Antibody substitutions against a Spirosoma DUF6970 protein

The surface that this antibody covered was made almost entirely of loops, presenting a phenylalanine and a proline among glycines, glutamines, aspartates and an arginine. It belonged to a DUF6970 domain-containing protein from Spirosoma. All structures and binding outcomes here were estimated by computation, and none was measured.

The target sequence: MSCQRDNLPSCVENQIKQIQAQGVWSPPAKIYQYRYQGRTVYFIPQRCCDIPSQLLDENCNQICSPDGGFTGAGDGRCSDFFKTRTDEKLIWEDTRR

The starting antibody variable domains: VH: EVQLVESGGGLVQPGGSLRLSCAASGFTFSDYPMSWVRQAPGKGLEWVATINKDGSKIYYLDSVKGRFTISRDSSKNTLYLQMNSLRAEDTAVYYCAPVDYNGFQYWGQGTLVTVSS VL: DIQMTQSPSSLSASVGDRVTITCKASQNILTWLAWYQQKPGKAPKTLIYLANELQTGVPSRFSGSGSGTDFTLTISSLQPEDFATYFCLQNYVFPLTFGQGTKVEIK

Folding the sequences together gives this model.
């Protein structure tokens, strides 16, 4: 692959545009790609505080929130994500400020 | 079996005070954030306050902030709501419920607070 | 704060009808949306959590869908016991907020 960013799903590009239409997050937003349970997934870390994180499939359907929420443990749908994910790639990082 | 029993409601004049209690059983009380949710007669549901499991974080509906105090005693499996400076608009049934990613899964039967002159 | 707007405020339907209730959030709440059923004089009962997860013991005629800001509760074939008021809740951020409710009445 000559460039990973040239092959992003269109739905992930739309996620980036939606984040860019907001004020810059604290910390600034990132999108990671991983392999998880035999699939390519996209992870967006918590915006801040108790806000839940997002784990998306290749069509940007939400699989789960791995962490965040009122307890910090996410939504309980993918508690093994941080222990079993592989092939981390930083796909995009908000460079504002 | 999860049980939540609210008590302490009653009739009170504006400016008065009441203390609500919620006795919890059938689950590990100390593992869950706890909330009060109210419903005025014939009206919708309104979240009032939440306290996290160790009491270090507390959140209030803006209209009750400074007048209501949520607290918990994990040794007694009991949630409290101290209500001061009561107003007519605080008239409601008050429910207690644990809260997590699945919202308010369990609800008590509620206790009625009536604020009337 | 996140406002939750339900539509319609009320509806009349017959047994066997397909009923759809919508809930719109003023901001993205991911899938952190629950649906409740409430009958007069009773505490609310959870139907759906995390937008589309059916609560244990709830009949399969209830289903939820949506993400982001637009959510739908569907009753595929309305039964006599389904005449009630329905509320959505966002439990994404404090303050937690409910929709204003949708009353489902017999036609």
């Amino acid at each position: 692959m000559s460039c990973q960013r040239d092959n992003l799903p269109s739905c992930v590009e739309n996620q980036i545009k939606q984040i860019q239409a907001q004020g810059v997050w604290s910390p600034p937003a990132k999108i990671y790609q991983y392999r998880y349970q035999g699939r390519t997934v996209y992870f967006i870390p918590q915006r801040c505080c108790d806000i839940p994180s997002q784990l998306l499939d290749e069509n940007c359907n939400q699989i789960c929130s791995p962490d965040g929420g009122f307890t910090g443990a996410g939504d309980g749908r993918c508690s093994d994500f941080f222990k079993t994910r592989t092939d981390e790639k930083l796909i995009w990082e908000d460079t504002r400020r | 079996e999860v049980q939540l029993v609210e008590s302490g409601g009653g009739l009170v004049q504006p400016g008065g005070s009441l203390r609500l209690s919620c006795a919890a059983s059938g689950f590990t009380f100390s593992d869950y954030p706890m909330s009060w949710v109210r419903q005025a007669p014939g009206k919708g549901l309104e979240w009032v306050a939440t306290i996290n499991k160790d009491g270090s974080k507390i959140y209030y509906l803006d209209s009750v902030k400074g007048r209501f105090t949520i607290s918990r005693d994990s040794s007694k499996n009991t949630l409290y709501l101290q209500m001061n400076s009561l107003r007519a608009e605080d008239t409601a049934v008050y429910y207690c419920a644990p809260v997590d990613y699945n919202g308010f899964q369990y609800w008590g039967q509620g206790t009625l607070v009536t604020v009337s002159s | 704060d996140i406002q939750m707007t339900q539509s319609p405020s009320s509806l009349s339907a017959s047994v066997g009808d397909r009923v759809t209730i919508t809930c719109k959030a003023s901001q993205n709440i991911l899938t952190w949306l629950a649906w409740y059923q409430q009958k007069p004089g009773k505490a609310p009962k959870t139907l759906i959590y995390l937008a589309n997860e059916l609560q244990t013991g709830v009949p399969s005629r209830f289903s939820g869908s949506g993400s982001g800001t637009d959510f739908t509760l569907t009753i595929s074939s309305l039964q006599p016991e389904d005449f009630a008021t329905y509320f959505c809740l966002q439990n994404y951020v404090f303050p937690l907020t409910f929709g204003q409710g949708t009353k489902v009445e017999i036609k």

Numbering ran sequentially along each chain, without an antibody numbering scheme. Antibody residues are labelled heavy-chain or light-chain, and all others are the target's. Each variant was made from the best design so far and compared with it.

1. We began with light-chain tryptophan 32 to phenylalanine. The tryptophan had rested against the target's Pro52, Ser65, Gly69, Gly74 and Asp75, with a hydrogen bond to Ser65. Predicted affinity was higher, and the substitution was carried forward. Phenylalanine kept most of that packing but gave up Gly69 and the hydrogen bond, and some contacts with Phe70 and Thr71 disappeared elsewhere. A smaller ring may have fitted more easily, though the contacts alone did not explain the gain.

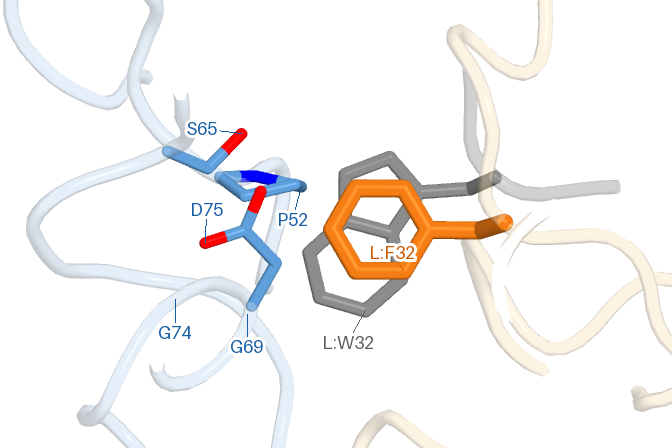
Light-chain tryptophan 32 (gray) to phenylalanine (orange), with target Pro52, Ser65, Gly69, Gly74 and Asp75 in blue. Each close-up shows one of several predicted models, with close polar atoms joined by dashes; the description keeps to bonds found in a majority of the models.

2. Next came light-chain phenylalanine 94 to leucine, where the ring had leaned on target Phe70. The variant ranked about the same and was set aside. Leucine still reached Phe70, joined by light-chain Leu96, suggesting that an aliphatic side chain could supply this hydrophobic contact.

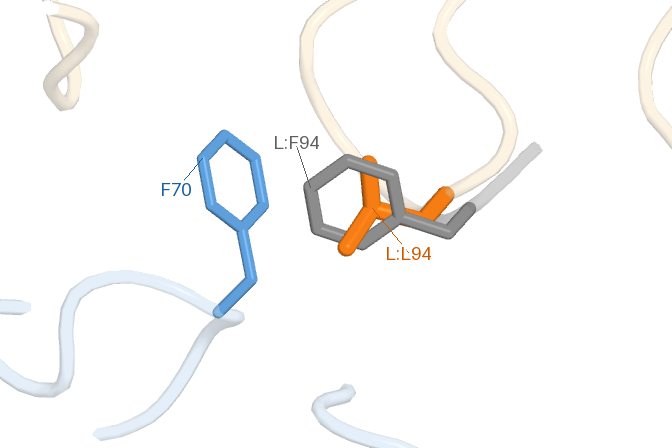
Light-chain phenylalanine 94 to leucine, beside target Phe70.

3. Light-chain glutamate 53 to leucine replaced a salt-bridge partner of target Arg77. Predicted affinity was essentially unchanged, and glutamate stayed. Leucine only grazed the arginine, so the charge pair probably contributed little.

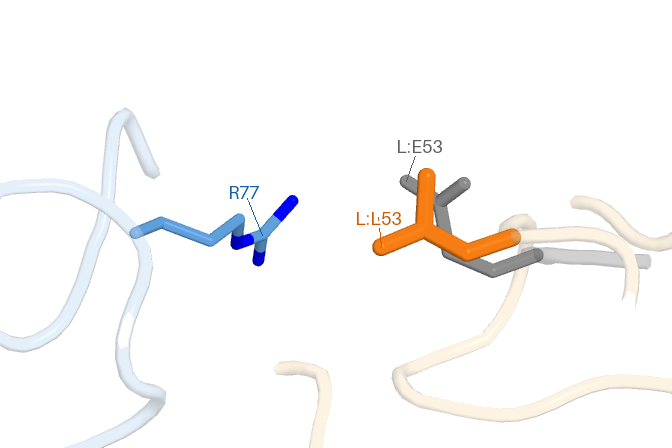
Light-chain glutamate 53 to leucine, near target Arg77.

4. Light-chain phenylalanine 94 to glutamate returned us to the contact with target Phe70. This variant was expected to be a weaker binder. The carboxylate lay close to target Asp50, so a hydrophobic contact had probably been traded for repulsion between negative charges.

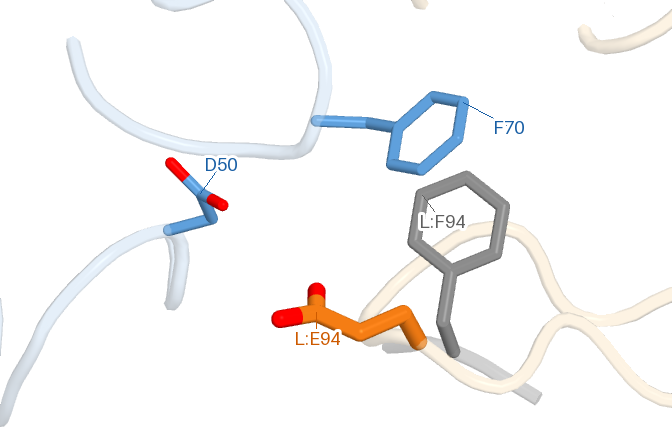
Light-chain phenylalanine 94 to glutamate, with target Asp50 and Phe70.

5. Light-chain phenylalanine 32 to threonine replaced the ring lying against target Pro52, Ser65, Gly74 and Asp75. The predicted loss was large. The antibody could not be placed reliably on the target, perhaps because threonine was too short to span those loops.

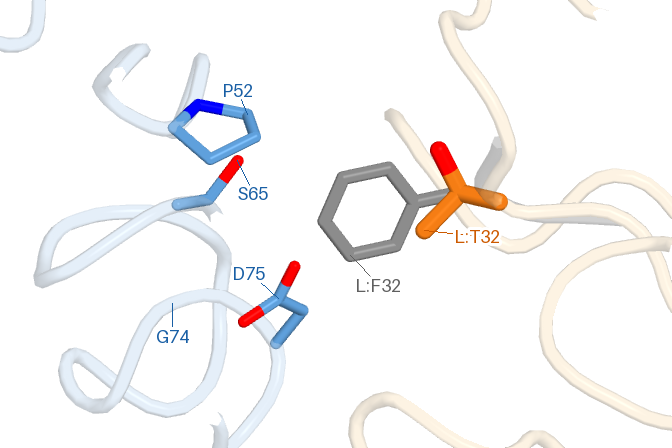
Light-chain phenylalanine 32 to threonine, overlaid on the earlier pose with target Pro52, Ser65, Gly74 and Asp75.

6. Light-chain phenylalanine 94 to tyrosine added a hydroxyl to the ring touching target Phe70. The variant ranked lower. Tyrosine still met Phe70 and its neighbours gained packing, while light-chain Phe32 lost Gly74. The hydroxyl may have been awkward in this hydrophobic contact, but the contacts gave no clear explanation.

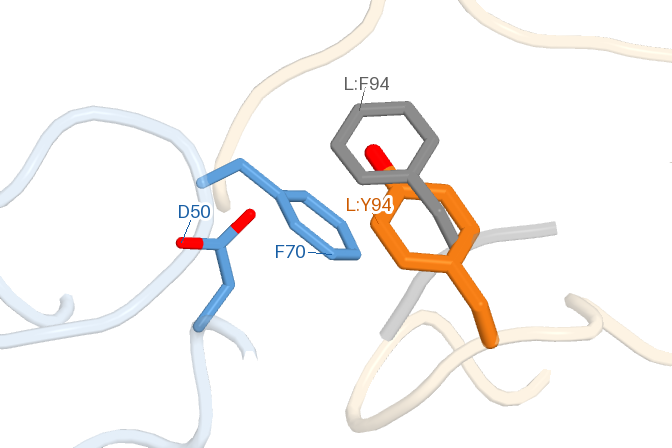
Light-chain phenylalanine 94 to tyrosine, with target Asp50 and Phe70.

7. Heavy-chain tyrosine 59 to arginine changed a residue that had hydrogen-bonded to target Asp50. The ranking hardly moved, and tyrosine was retained. Arginine formed a salt bridge with Asp50 and touched Phe70, which also gained heavy-chain Asn52 and Lys57 as partners but lost heavy-chain Val99. These exchanges apparently cancelled out.

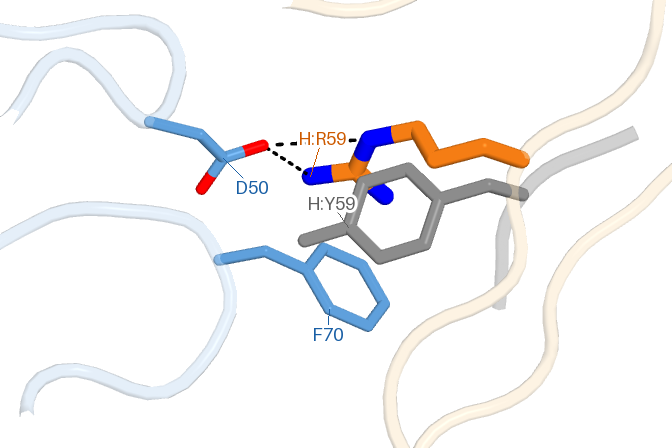
Heavy-chain tyrosine 59 to arginine, with target Asp50 and Phe70.

8. Light-chain phenylalanine 32 to tyrosine put a hydroxyl on the ring that met target Pro52, Ser65, Gly74 and Asp75. Predicted affinity was much higher, and this became the best design so far. Tyrosine lay against Gln62 and Asp75 and hydrogen-bonded to both. Meanwhile, heavy-chain Tyr101 left Gly76, settled against Pro52 and Gly69, and hydrogen-bonded to the Phe70 backbone. The gain probably drew on both tyrosines, and it came despite the loss of light-chain Glu53's salt bridge.

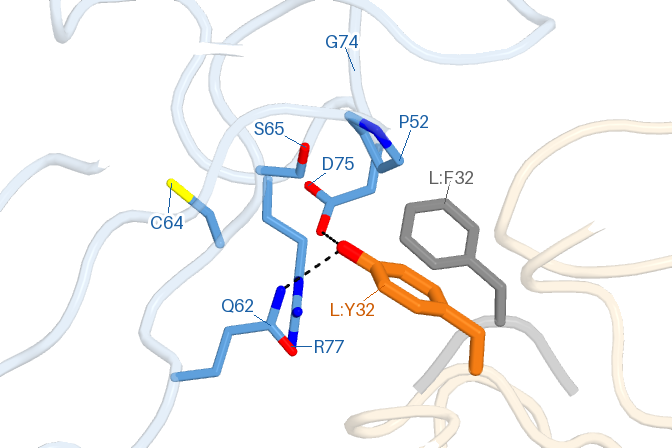
Light-chain phenylalanine 32 to tyrosine, among target residues including Pro52, Gln62 and Asp75.

9. We then saw light-chain threonine 31 to histidine, at a residue hydrogen-bonded to target Gln62 and Arg77. The result was a predicted loss. Histidine touched Gln62 but made neither bond, and light-chain Tyr32 lost its packing there. The light-chain Glu53 salt bridge returned, but apparently could not replace what the small hydroxyl side chain had provided.

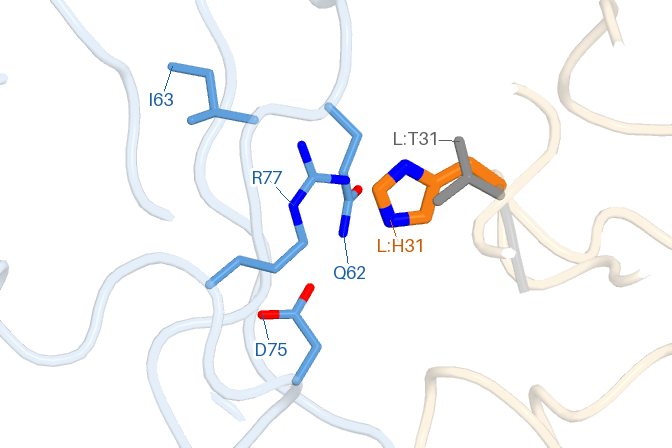
Light-chain threonine 31 to histidine, with target Gln62, Ile63, Asp75 and Arg77.

10. Light-chain tyrosine 92 to methionine exchanged a ring resting on target Pro52. This variant ranked far lower. Methionine still touched the proline, but Gln62 lost its hydrogen bond from light-chain Thr31 and its packing with light-chain Tyr32. The rigid ring may have braced those residues in a way a flexible chain could not.

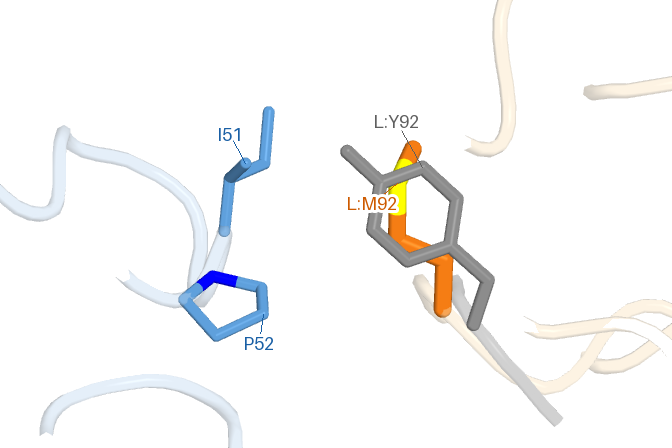
Light-chain tyrosine 92 to methionine, beside target Ile51 and Pro52.

11. Light-chain tyrosine 32 to asparagine altered the hydrogen-bonding partner of target Gln62 and Asp75. The variant was expected to be a much weaker binder, and no trustworthy arrangement of the complex emerged. Although capable of hydrogen bonding, asparagine presumably lacked the ring's reach and packing surface.

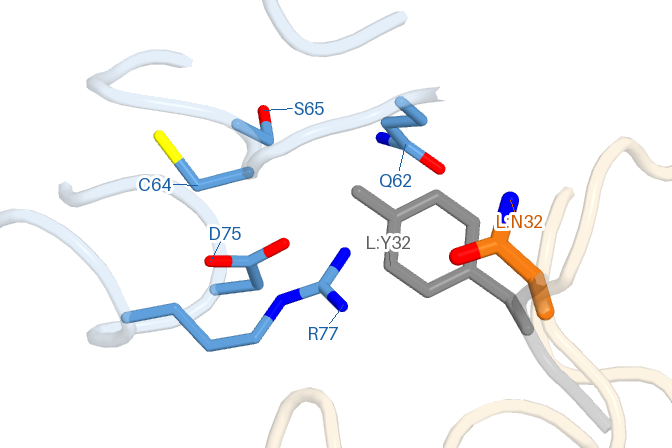
Light-chain tyrosine 32 to asparagine, overlaid on the earlier pose near target Gln62 and Asp75.

12. Light-chain phenylalanine 94 to tyrosine was tried again at the contact with target Phe70, now with light-chain Tyr32 present. Predicted affinity was far lower. The modelled complex was too uncertain to read contacts from, but the result again suggested that a hydroxyl was unwelcome here.

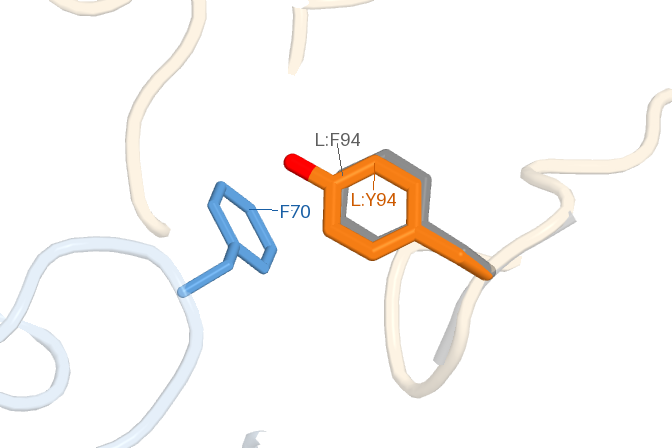
Light-chain phenylalanine 94 to tyrosine, overlaid on the earlier pose beside target Phe70.

13. Heavy-chain asparagine 102 to serine shortened a residue that had only brushed target Asp75. A large predicted loss followed. Serine made no consistent target contact, and neighbouring heavy-chain Tyr101 lost Pro52, Gly69 and its bond to the Phe70 backbone. Asparagine had probably helped shape this loop, and new light-chain packing on Ile51 and Pro52 did not compensate.

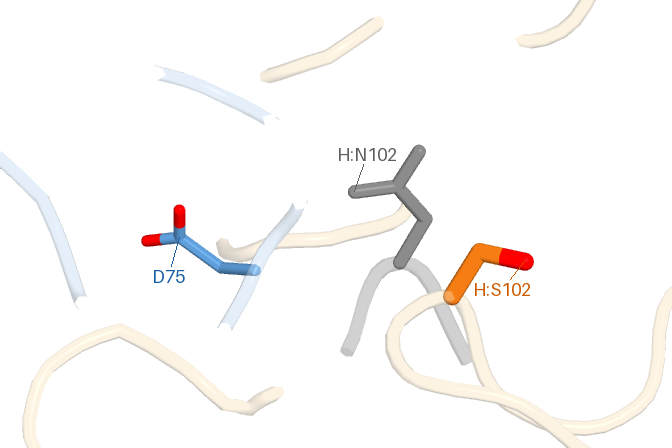
Heavy-chain asparagine 102 to serine, near target Asp75.

14. Light-chain tyrosine 32 to methionine replaced the ring and hydroxyl that engaged target Gln62 and Asp75. The variant ranked much lower. Methionine merely skimmed Pro52 and Gly74, and the antibody moved on the target, gaining hydrogen bonds to Arg77 while heavy-chain Tyr101 lost Pro52, Gly69 and its backbone bond. Hydrophobic bulk alone seemed insufficient here.

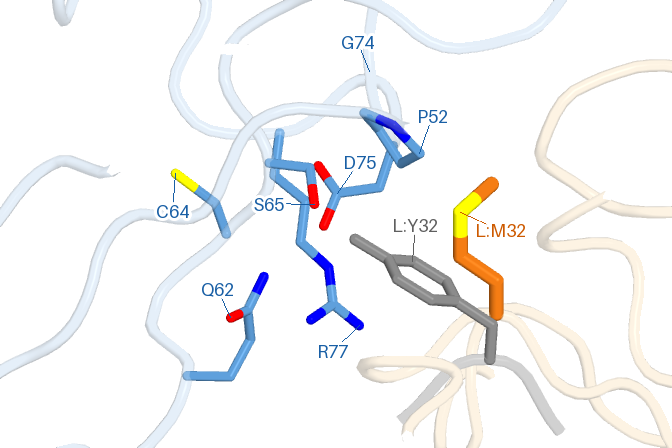
Light-chain tyrosine 32 to methionine, among target residues including Pro52, Gln62, Gly74 and Asp75.

15. Light-chain phenylalanine 94 to alanine put a methyl group where the ring had met target Phe70. The predicted loss was large. Alanine still touched Phe70, but despite new contacts elsewhere, heavy-chain Val99 lost Phe70 and heavy-chain Tyr101 lost Pro52 and Gly69. A larger side chain may have been needed to seat that target loop against the heavy chain.

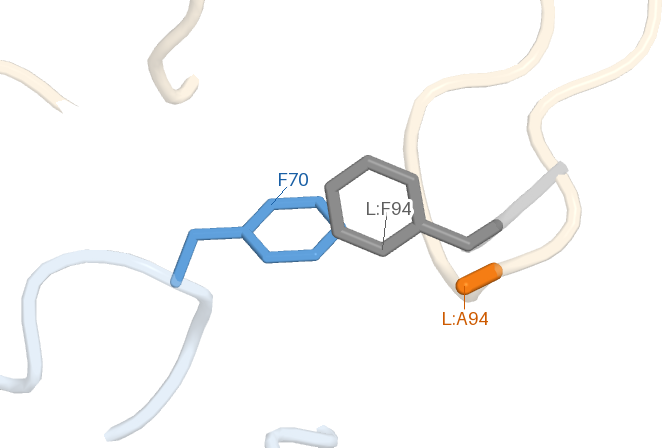
Light-chain phenylalanine 94 to alanine, beside target Phe70.

16. Heavy-chain aspartate 100 to leucine changed a residue in glancing contact with target Phe70 and Thr71. Predicted affinity was lower. Leucine found no lasting partner on the target, and although other heavy-chain residues gained packing on Phe70 and Asp50, heavy-chain Tyr101 again lost Pro52, Gly69 and its backbone bond. The aspartate had probably helped position that tyrosine.

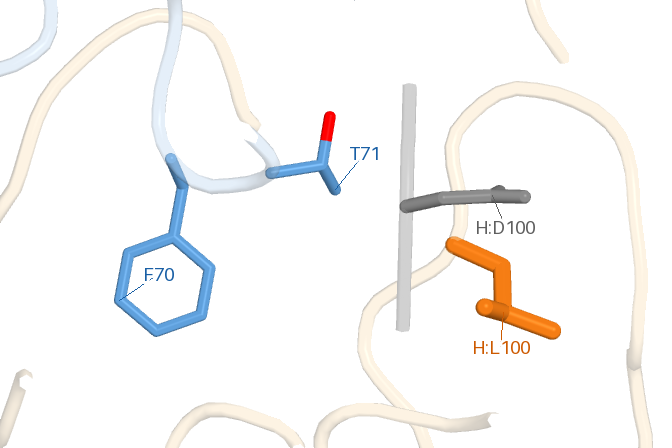
Heavy-chain aspartate 100 to leucine, near target Phe70 and Thr71.

The best design overall was variant 8, whose only net substitution was light-chain tryptophan 32 to tyrosine. It ranked far higher than the start, and its interface was predicted with confidence.

Its sequence: VH: EVQLVESGGGLVQPGGSLRLSCAASGFTFSDYPMSWVRQAPGKGLEWVATINKDGSKIYYLDSVKGRFTISRDSSKNTLYLQMNSLRAEDTAVYYCAPVDYNGFQYWGQGTLVTVSS VL: DIQMTQSPSSLSASVGDRVTITCKASQNILTYLAWYQQKPGKAPKTLIYLANELQTGVPSRFSGSGSGTDFTLTISSLQPEDFATYFCLQNYVFPLTFGQGTKVEIK

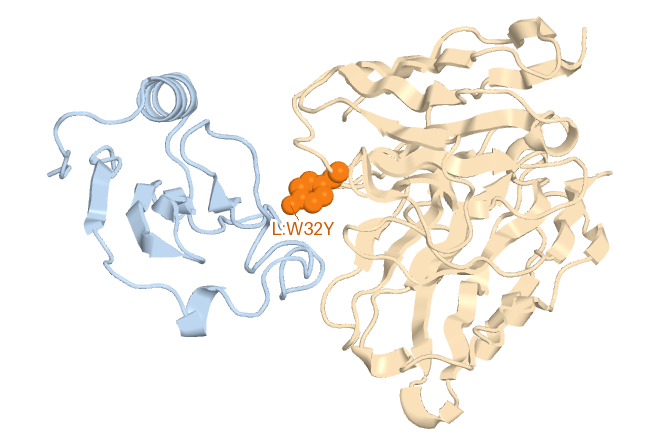
The final complex, with the target pale blue, the antibody pale orange and light-chain Tyr32 as orange spheres.

So what did this target want from a binder? The predictions favored an aromatic ring at light-chain position 32, above all a tyrosine bonding to target Gln62 and Asp75, alongside light-chain Thr31 bonding to Gln62 and Arg77. They favored the ring of light-chain Tyr92 on Pro52, and a sizeable nonpolar side chain at light-chain position 94 against Phe70. They also favored heavy-chain Tyr101 lying across Pro52 and Gly69 and bonding to the Phe70 backbone, flanked by heavy-chain Asp100 and Asn102, even though those two scarcely touched the target.

Adding a salt bridge to Asp50 or removing one from Arg77 made little predicted difference. The substitutions to avoid were those that removed the ring at light-chain position 32 or 92, sacrificed the hydrogen bonds at light-chain position 31, put an acid, a hydroxyl or a tiny side chain at light-chain position 94, or disturbed the neighbours of heavy-chain Tyr101.